# Mutating an antibody Fv against a HicB-like antitoxin

The target was a protein containing a HicB-like antitoxin domain, a family known from toxin-antitoxin systems. Its site combined a hydrophobic strand surface, acidic loops and one face of a helix.

Target sequence: MKDHYTVEVFWSDEDKGFIAFVHELEGCSAWGETREAALREVETAIGLWLEAAKEMGRQIPLPNPPALSFH

Starting Fv: VH: QVQLVQSGAEVKKPGASVKVSCRASGYIERYKPWSWVRQAPGQGLEWMGWIRAYNDKTDYSQKLQGRVTMTTDTSTNTVYMELRTLQSDDTAVYYCARPKPDKGSVIIMFNLSVWGQGTTVTVSS VL: DVVMTQSPLSLPVTLGQPASISCRSSQSFSASIRRLFLNWFQQGPGQSPRRLIYKYSNRDSGVPDRFSGSGSGTDFTLKISRVEAEDVGVYYCMQSLLFFVTFGGGTKVEIK

Folding the sequences together gives this model.
Amino acid sequence: MKDHYTVEVFWSDEDKGFIAFVHELEGCSAWGETREAALREVETAIGLWLEAAKEMGRQIPLPNPPALSFH
Amino acid sequence: QVQLVQSGAEVKKPGASVKVSCRASGYIERYKPWSWVRQAPGQGLEWMGWIRAYNDKTDYSQKLQGRVTMTTDTSTNTVYMELRTLQSDDTAVYYCARPKPDKGSVIIMFNLSVWGQGTTVTVSS
Amino acid sequence: DVVMTQSPLSLPVTLGQPASISCRSSQSFSASIRRLFLNWFQQGPGQSPRRLIYKYSNRDSGVPDRFSGSGSGTDFTLKISRVEAEDVGVYYCMQSLLFFVTFGGGTKVEIK
């Protein structure tokens, strides 16, 4: 499976754990007790999201990585 | 323990608009969406749509597309649902809802686990 | 467009007896994915809905063991092993897929 989607991982005080959030895929996220767990779970979430989008005939977003300006 | 507190009951005439608010108590994060669900008297639950607090993007039910607008106010942890061109069959209790992570779940955004108390909107001529 | 069909519409039960509520999805797509988004809700008289079951068979926090969910394909069942007075209300199944949420028509459980 070829997916180069951007994943952001952050701590959530509301949900008491790490969230892996996929910016290009609306509603695609996962929760984990650790950063590694959240990243592992989000890979499953991406696969399910893409499969569901295909079944519904929804447009699959292209990867759109953030602009970086580091020097 | 997040609680969702909604605005009070409304009585409207056909053709008017209504705007219902839903405020979260305590700290909440913007990555989770808000959803609205309504229930006409003696009827079942009808999903109206989602709004993503982090970018204000919306998806509305096909039935309500064009008549409903959802907005957020992040400074007050509040979401609004406005329904325009009201008809008598829009009489219902309107609920807001938010997701919470499920044990063993990998997709948080697809659940409605925290609900507001409901707001009764009556449309009568 | 997914239609969720519940049966029965009304379910009078005797206290302490089992109850069973059925929900069928009209969708012909991958049923295994859809069951991952299958939930059950309980709504007591004059109350907001409360989630009972998520991912078709997992009890939500604080839900008694007498509630259980099962299913395969497009057919799902909520069971109450022994109905108690507090179980009165309307039960809804719900399926969501990419932010599109569909509720079943509801099953009213009454003590009789």

No binding measurements enter this account; every structure and outcome was computed. Binder residues carry HC or LC for the heavy or light chain, and unlabelled residues belong to the target. Numbering runs sequentially along each chain rather than by an antibody scheme. Each trial was built on and compared with the template, the best design so far.

## Trial 1: HC V106S + HC I107A + HC M109T + LC F99L

In CDR-H3, HC Val106 lay against Thr44 and Ala45, HC Ile107 against Ala45 and Leu48, and HC Met109 against Gly27. LC Phe99 touched Glu26. The variant scored level with the template, which was kept. The smaller HC side chains gave up packing, but HC Ala107 formed a main-chain hydrogen bond with Ser29, LC Leu99 reached Gly27, and new LC hydrogen bonds engaged Glu55. Gains and losses may have cancelled.

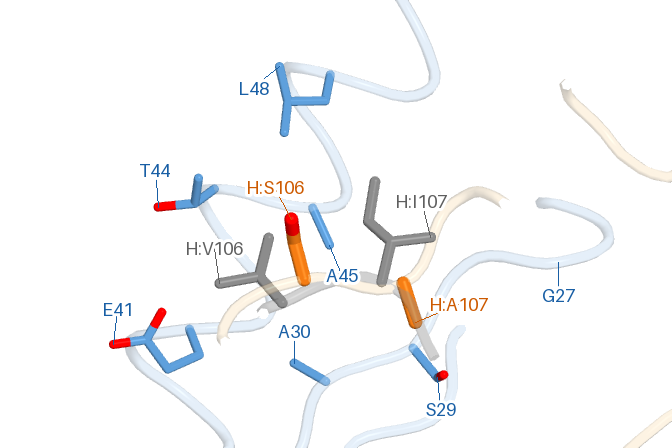
HC V106S + HC I107A near Ser29, Thr44, Ala45 and Leu48, with old side chains gray, new ones orange and target residues blue. Throughout, dashed lines are the polar contacts of just the one model drawn; some don't hold up in repeat predictions, and the text doesn't count them.

## Trial 2: HC Y31W + HC R98N + LC L98Y + LC F100V

HC Tyr31 covered Phe10, Ile19 and Phe21 and hydrogen-bonded to Asp15, while HC Arg98 paired with Glu14. LC Leu98 nestled among Trp49, Ala52, Ala53 and Met56, the last shared with LC Phe100. Predicted affinity was lower. HC Trp31 preserved the packing without the hydrogen bond, LC Tyr98 retained only Met56, and HC Asn98 and LC Val100 had no lasting contact. Any of these losses could have contributed.

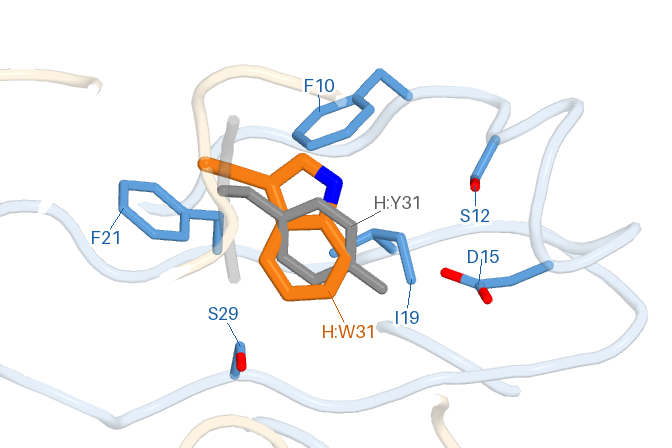
HC Y31W beside Phe10, Asp15, Ile19 and Phe21.

## Trial 3: HC S105L + HC I107A

HC Ser105 had no stable partner, and HC Ile107 rested on Ala45 and Leu48. Predicted binding was essentially unchanged, so the template stayed. HC Leu105 only grazed Glu41, and HC Ala107 brushed Ser29, Ala30 and Trp31. With trial 1, this suggested that the isoleucine's helix packing was dispensable.

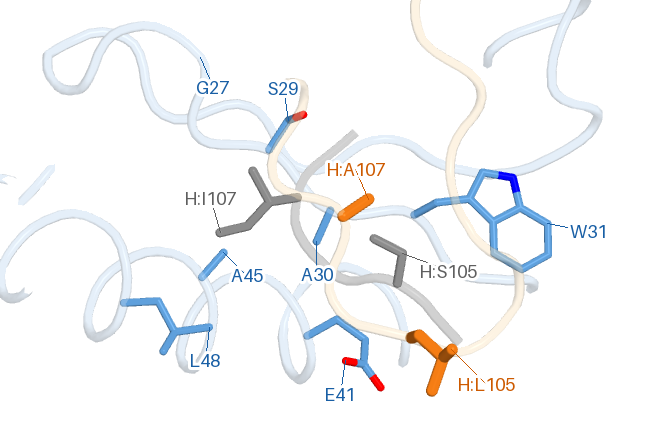
HC S105L + HC I107A near Ser29, Trp31, Glu41, Ala45 and Leu48.

## Trial 4: HC R98K + HC P101W

HC Arg98 formed a salt bridge with Glu14, and HC Pro101 sat against Asp15 and Trp31. This pair scored about the same as the template and was not adopted. HC Lys98 kept the salt bridge, while HC Trp101 added packing on Ile19 and Ala30 and a backbone hydrogen bond to Asp15. HC Tyr31 lost Ile19 and Asp15, so the tryptophan may merely have taken over a neighbour's contacts.

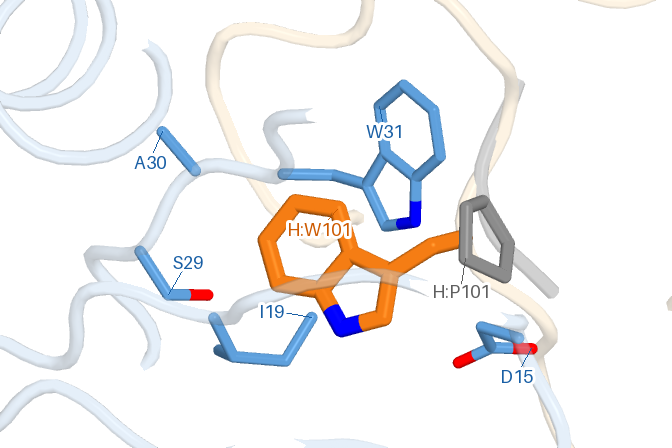
HC P101W among Asp15, Ile19, Ala30 and Trp31.

## Trial 5: HC Y31S + HC F110H + LC S30G + LC L36F

HC Tyr31 spanned the hydrophobic strand patch and Asp15, and HC Phe110 had no steady contact. LC Ser30 bonded to Glu55 through its backbone, and LC Leu36 touched Leu48. The mutations were predicted to impair binding. Both LC replacements retained their contacts and HC His110 gained none, whereas HC Ser31 reached only Phe21. Losing the aromatic ring was a plausible cause, though it was not tested alone.

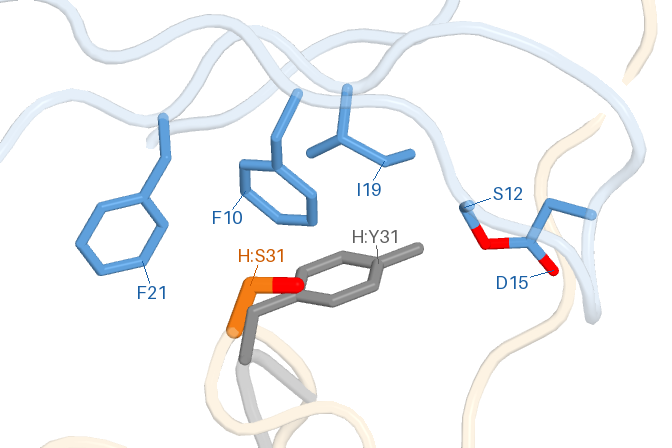
HC Y31S facing Phe10, Asp15, Ile19 and Phe21.

## Trial 6: HC Y31M + HC R52K + LC F99Y + LC F100Y

HC Tyr31 lay on the strand patch, HC Arg52 and LC Phe99 met Glu26, and LC Phe100 leaned on Met56. The design scored below the template. HC Lys52 and LC Tyr99 still engaged Glu26, but HC Met31 missed Ile19 and Asp15, and LC Tyr100 left Met56 and just skimmed Arg58. Those two positions seemed the likelier sources of the decline.

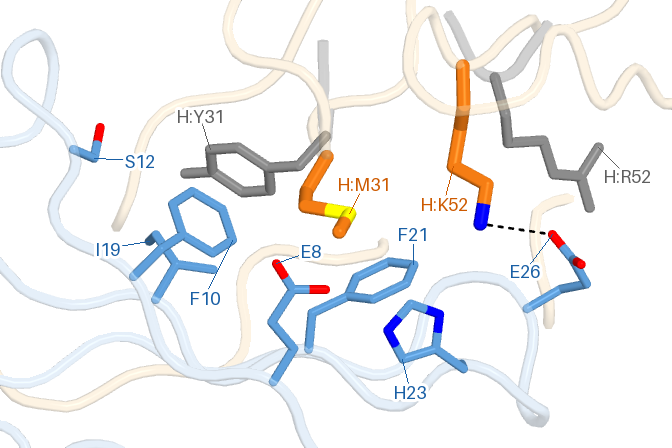
HC Y31M + HC R52K with Phe10, Ile19, Phe21 and Glu26.

## Trial 7: HC K32N + HC Y54M

HC Lys32 made salt bridges with Glu14 and Asp15, and HC Tyr54 contacted Phe21. The variant was predicted to bind worse. HC Met54 still touched Phe21, but HC Asn32 exchanged the salt bridges for a hydrogen bond to Ser29, and HC Tyr31 lost its bond to Asp15. A neutral amide was probably a poor substitute for a cation beside this acidic loop.

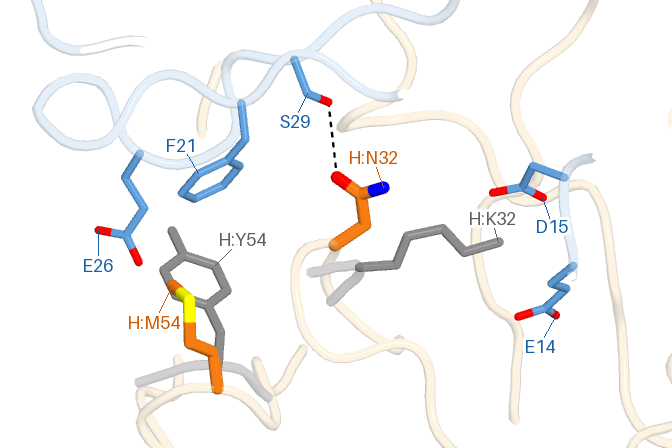
HC K32N + HC Y54M near Glu14, Asp15, Phe21 and Ser29.

## Trial 8: HC E29R + HC M109N

HC Glu29 hydrogen-bonded to Ser12 and the Asp13 backbone, and its own backbone bonded to Glu14, whose like charge lay close. HC Met109 touched Gly27. Predicted affinity fell. HC Arg29 made only glancing contact with Asp13 and Glu14, and HC Asn109 had no regular partner. Removing the charge repulsion apparently could not repay the lost hydrogen bonds and packing.

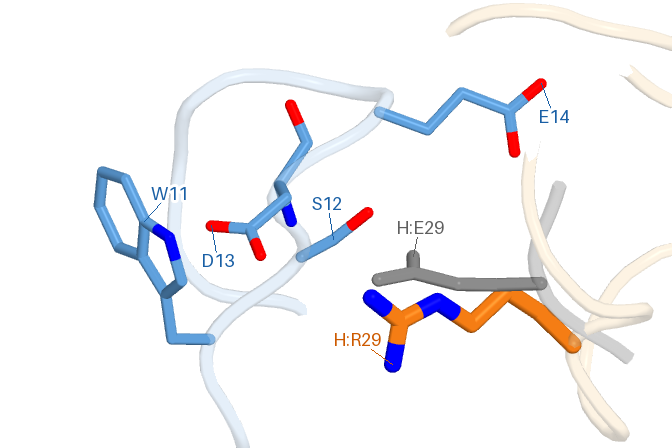
HC E29R beside Ser12, Asp13 and Glu14.

## Trial 9: HC K57Y + HC V106L + LC F29L + LC L97S

HC Lys57 paired with Glu26. Along the helix, HC Val106 met Thr44 and Ala45, LC Phe29 met Glu55 and Met56, and LC Leu97 met Ala52 and Met56. This set scored below the template. HC Tyr57 traded the salt bridge for a hydrogen bond to Arg58, and HC Leu106 shifted from Ala45 to Leu48. Both smaller LC residues nearly lost touch with the helix, and the thinner cover over Met56 may have been costly.

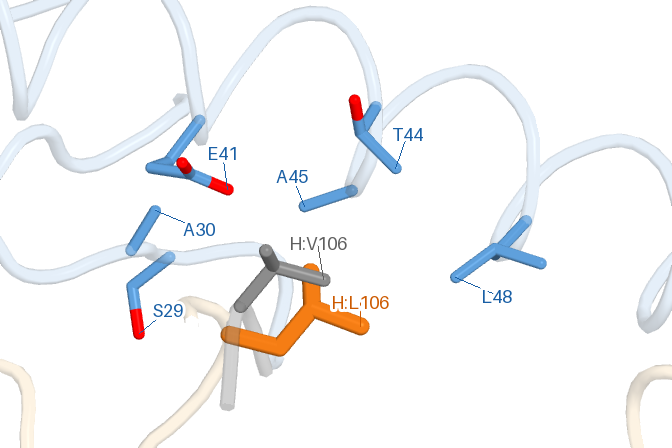
HC V106L next to Thr44, Ala45 and Leu48.

## Trial 10: HC Y31R + HC I108F

HC Tyr31 contacted Phe10, Ile19, Phe21 and Asp15, while HC Ile108 lay on Ala30 and Trp31. The pair was predicted to improve binding and became the template. HC Arg31 stayed against Phe10 and Phe21 and formed a salt bridge with Glu8, while HC Phe108 spread across Ile19, Ser29 and Ala30. Arginine can lay its long side chain on aromatic rings while pairing its charge, and the phenyl ring may have compensated at Ile19. Their shares could not be separated.

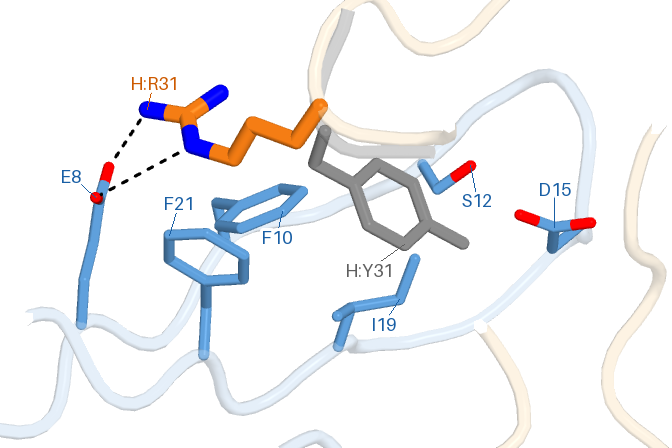
HC Y31R with Glu8, Phe10, Ile19 and Phe21.

## Trial 11: HC K32R + HC P101L

HC Lys32 paired with Glu14 and Asp15 and also pressed against the latter. HC Pro101 touched Asp15 and Trp31. Predicted affinity was lower than the new template's. HC Arg32 kept the salt bridges without the packing, and HC Leu101 added Ile19 and a backbone hydrogen bond to Asp15. Some CDR-H3 helix contacts lapsed, but the contacts offered no clear explanation.

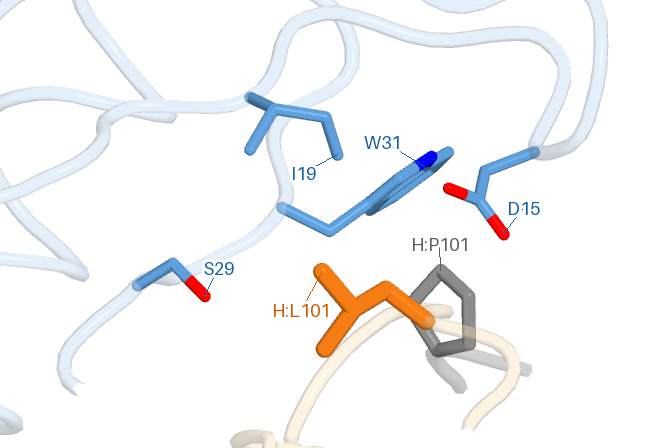
HC P101L beside Asp15, Ile19 and Trp31.

## Trial 12: HC S105R + LC L98W

HC Ser105 lightly brushed Ala30 and Trp31, and LC Leu98 sat among Trp49, Ala52, Ala53 and Met56. The result was predicted to bind worse. HC Arg105 nevertheless gained a salt bridge with Glu41, and LC Trp98 extended the old contacts to Arg58. HC Val106 lost Glu41 and HC Ile107 lost Ala45, so the added bulk may have disturbed the fit along the helix.

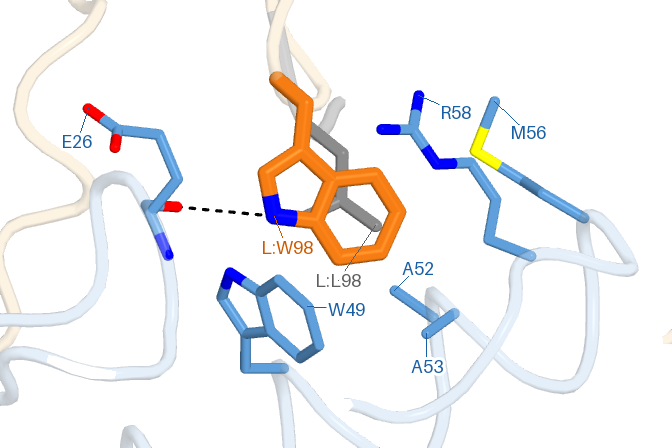
LC L98W among Trp49, Ala52, Ala53, Met56 and Arg58.

## Trial 13: HC E29S + HC R31Y + HC K103D + HC V106Q

HC Glu29 touched Phe10 and bonded through its backbone to Glu14, while HC Arg31 engaged Glu8, Phe10 and Phe21. HC Lys103 had no steady partner, and HC Val106 lay against Glu41 and Ala45. The combination scored below the template. HC Ser29 kept only the backbone bond, HC Tyr31 held the two phenylalanines without Glu8, and HC Gln106 replaced packing with a hydrogen bond to Glu41. HC Asp103 found no partner, and the extra negative charge probably suited this acidic target poorly.

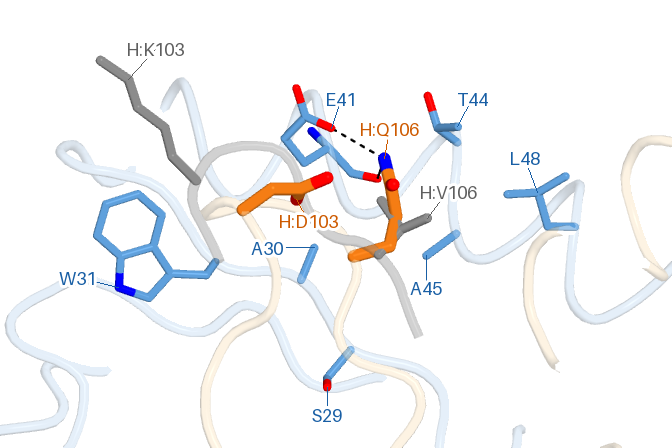
HC V106Q + HC K103D near Trp31, Glu41 and Ala45.

## Trial 14: HC R31Y + HC D102R + HC V106N + LC I33V

HC Arg31 again began on Glu8, Phe10 and Phe21, and HC Val106 on Glu41 and Ala45. HC Asp102 made no lasting contact, and LC Ile33 touched Glu51 and Ala52. Predicted affinity rose, and this design became the template. HC Tyr31 recovered Ile19 and Asp15, and HC Glu29 hydrogen-bonded to Ser12 and the Asp13 backbone. Unlike the longer glutamine, HC Asn106 bonded to Glu41 while also packing against Thr44 and Ala45. LC Val33 kept its partners. HC Arg102 merely grazed Trp31, but may have helped through its charge. No single mutation could be credited.

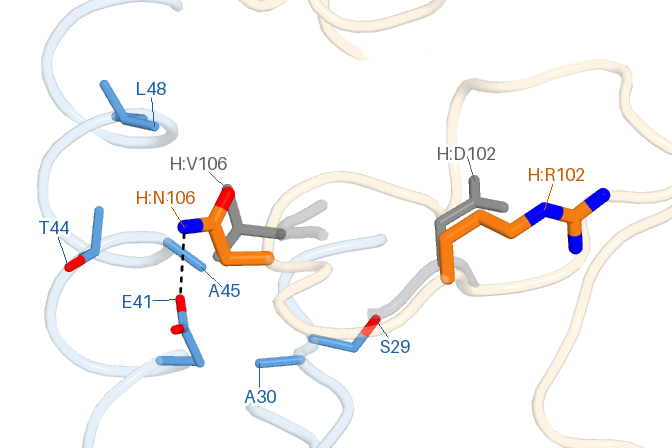
HC V106N + HC D102R near Glu41, Thr44 and Ala45.

## Trial 15: HC Y31S + HC F110L + LC L97M + LC F100Y

HC Tyr31 held the strand patch and Asp15, and HC Phe110 now rested on Gly27 and Trp49. LC Leu97 touched Ala52 and joined LC Phe100 on Met56. The variant scored far below the template. LC Met97 preserved its contacts, but HC Ser31 retained only Phe21, HC Leu110 disengaged, and LC Tyr100 slipped off Met56. Weakening separate hydrophobic patches at once probably explained the size of the drop.

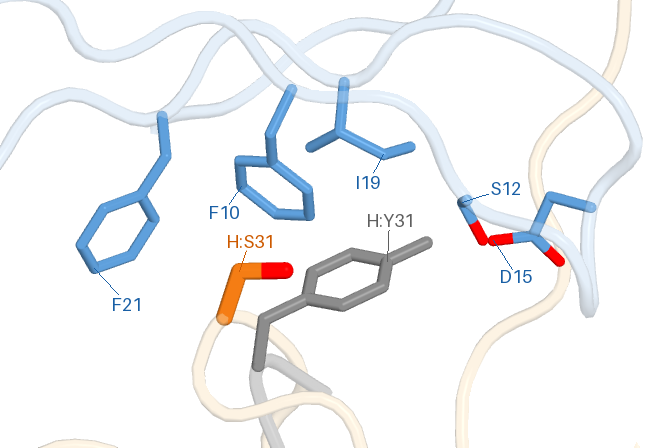
HC Y31S opposite Phe10, Asp15, Ile19 and Phe21.

## Trial 16: LC L97V + LC F100P

LC Leu97 covered Ala52 and Met56, with LC Phe100 also against Met56. These mutations were predicted to impair binding severely. LC Val97 hardly reached Ala52, LC Pro100 only skimmed Arg58, and neither touched Met56. Proline may also have reshaped CDR-L3. With the changes confined to this loop, the result pointed to its packing on the end of the helix as important.

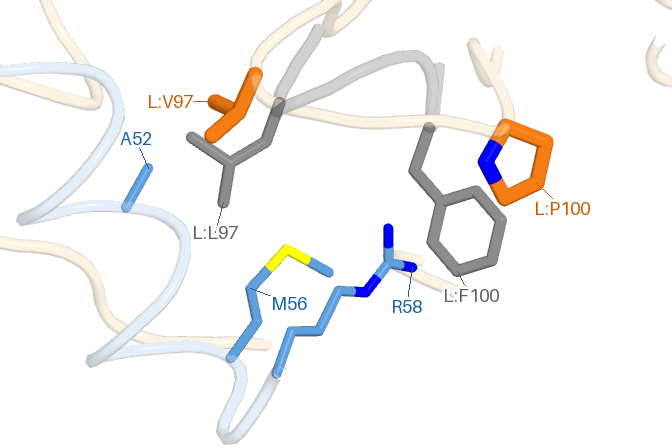
LC L97V + LC F100P with Ala52, Met56 and Arg58.

## Trial 17: HC K100G + HC K103D

In this template, HC Lys100 formed a salt bridge with Asp15, and HC Lys103 lay on Trp31 while pairing with Glu33. Predicted affinity was lower. HC Gly100 scarcely touched Glu14 and Asp15, and HC Asp103 had no stable contact. Losing both salt bridges and adding a negative charge was the likely reason.

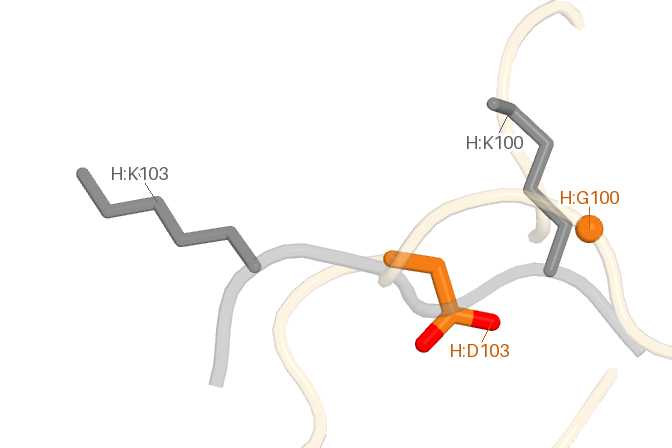
HC K100G + HC K103D, with the old binder overlaid on the new pose and no target residue near enough to be drawn.

## The final design and the target's preferences

The best design came from trial 14. It scored above the start and had a confidently predicted interface. It carried HC D102R + HC V106N + HC I108F + LC I33V, with HC Tyr31 restored.

Final Fv: VH: QVQLVQSGAEVKKPGASVKVSCRASGYIERYKPWSWVRQAPGQGLEWMGWIRAYNDKTDYSQKLQGRVTMTTDTSTNTVYMELRTLQSDDTAVYYCARPKPRKGSNIFMFNLSVWGQGTTVTVSS VL: DVVMTQSPLSLPVTLGQPASISCRSSQSFSASVRRLFLNWFQQGPGQSPRRLIYKYSNRDSGVPDRFSGSGSGTDFTLKISRVEAEDVGVYYCMQSLLFFVTFGGGTKVEIK

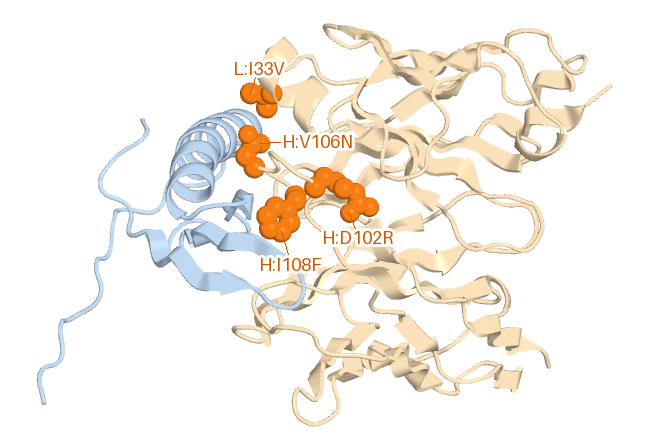
The whole final complex, with the target pale blue, the binder pale orange and side chains differing from the start as orange spheres.

The predictions favored hydrophobic cover at the end of the helix, with LC Leu97, LC Leu98 and LC Phe100 around Ala52 and Met56, and HC Phe110 against Trp49. On the strands, they favored a large residue at HC 31 spanning Phe10 and Phe21 with a polar partner as well, either tyrosine with Asp15 or arginine with Glu8. Both improved designs carried HC Phe108 over Ser29 and Ala30.

The acidic residues were best met by cations: HC Lys32, HC Arg98 and HC Lys100 at Glu14 and Asp15, HC Arg52 and HC Lys57 at Glu26, and HC Lys103 at Glu33. HC Glu29 was an exception, apparently suited by its hydrogen bonds, and HC Asn106 offered a short polar partner for Glu41.

The predictions disfavored designs that put serine at HC 31, uncovered Met56, enlarged LC Leu98 to an aromatic, or removed positive charge near the acidic loops. Extra contacts alone did not ensure higher predicted affinity. Because every trial combined mutations, these preferences remained inferences about individual positions.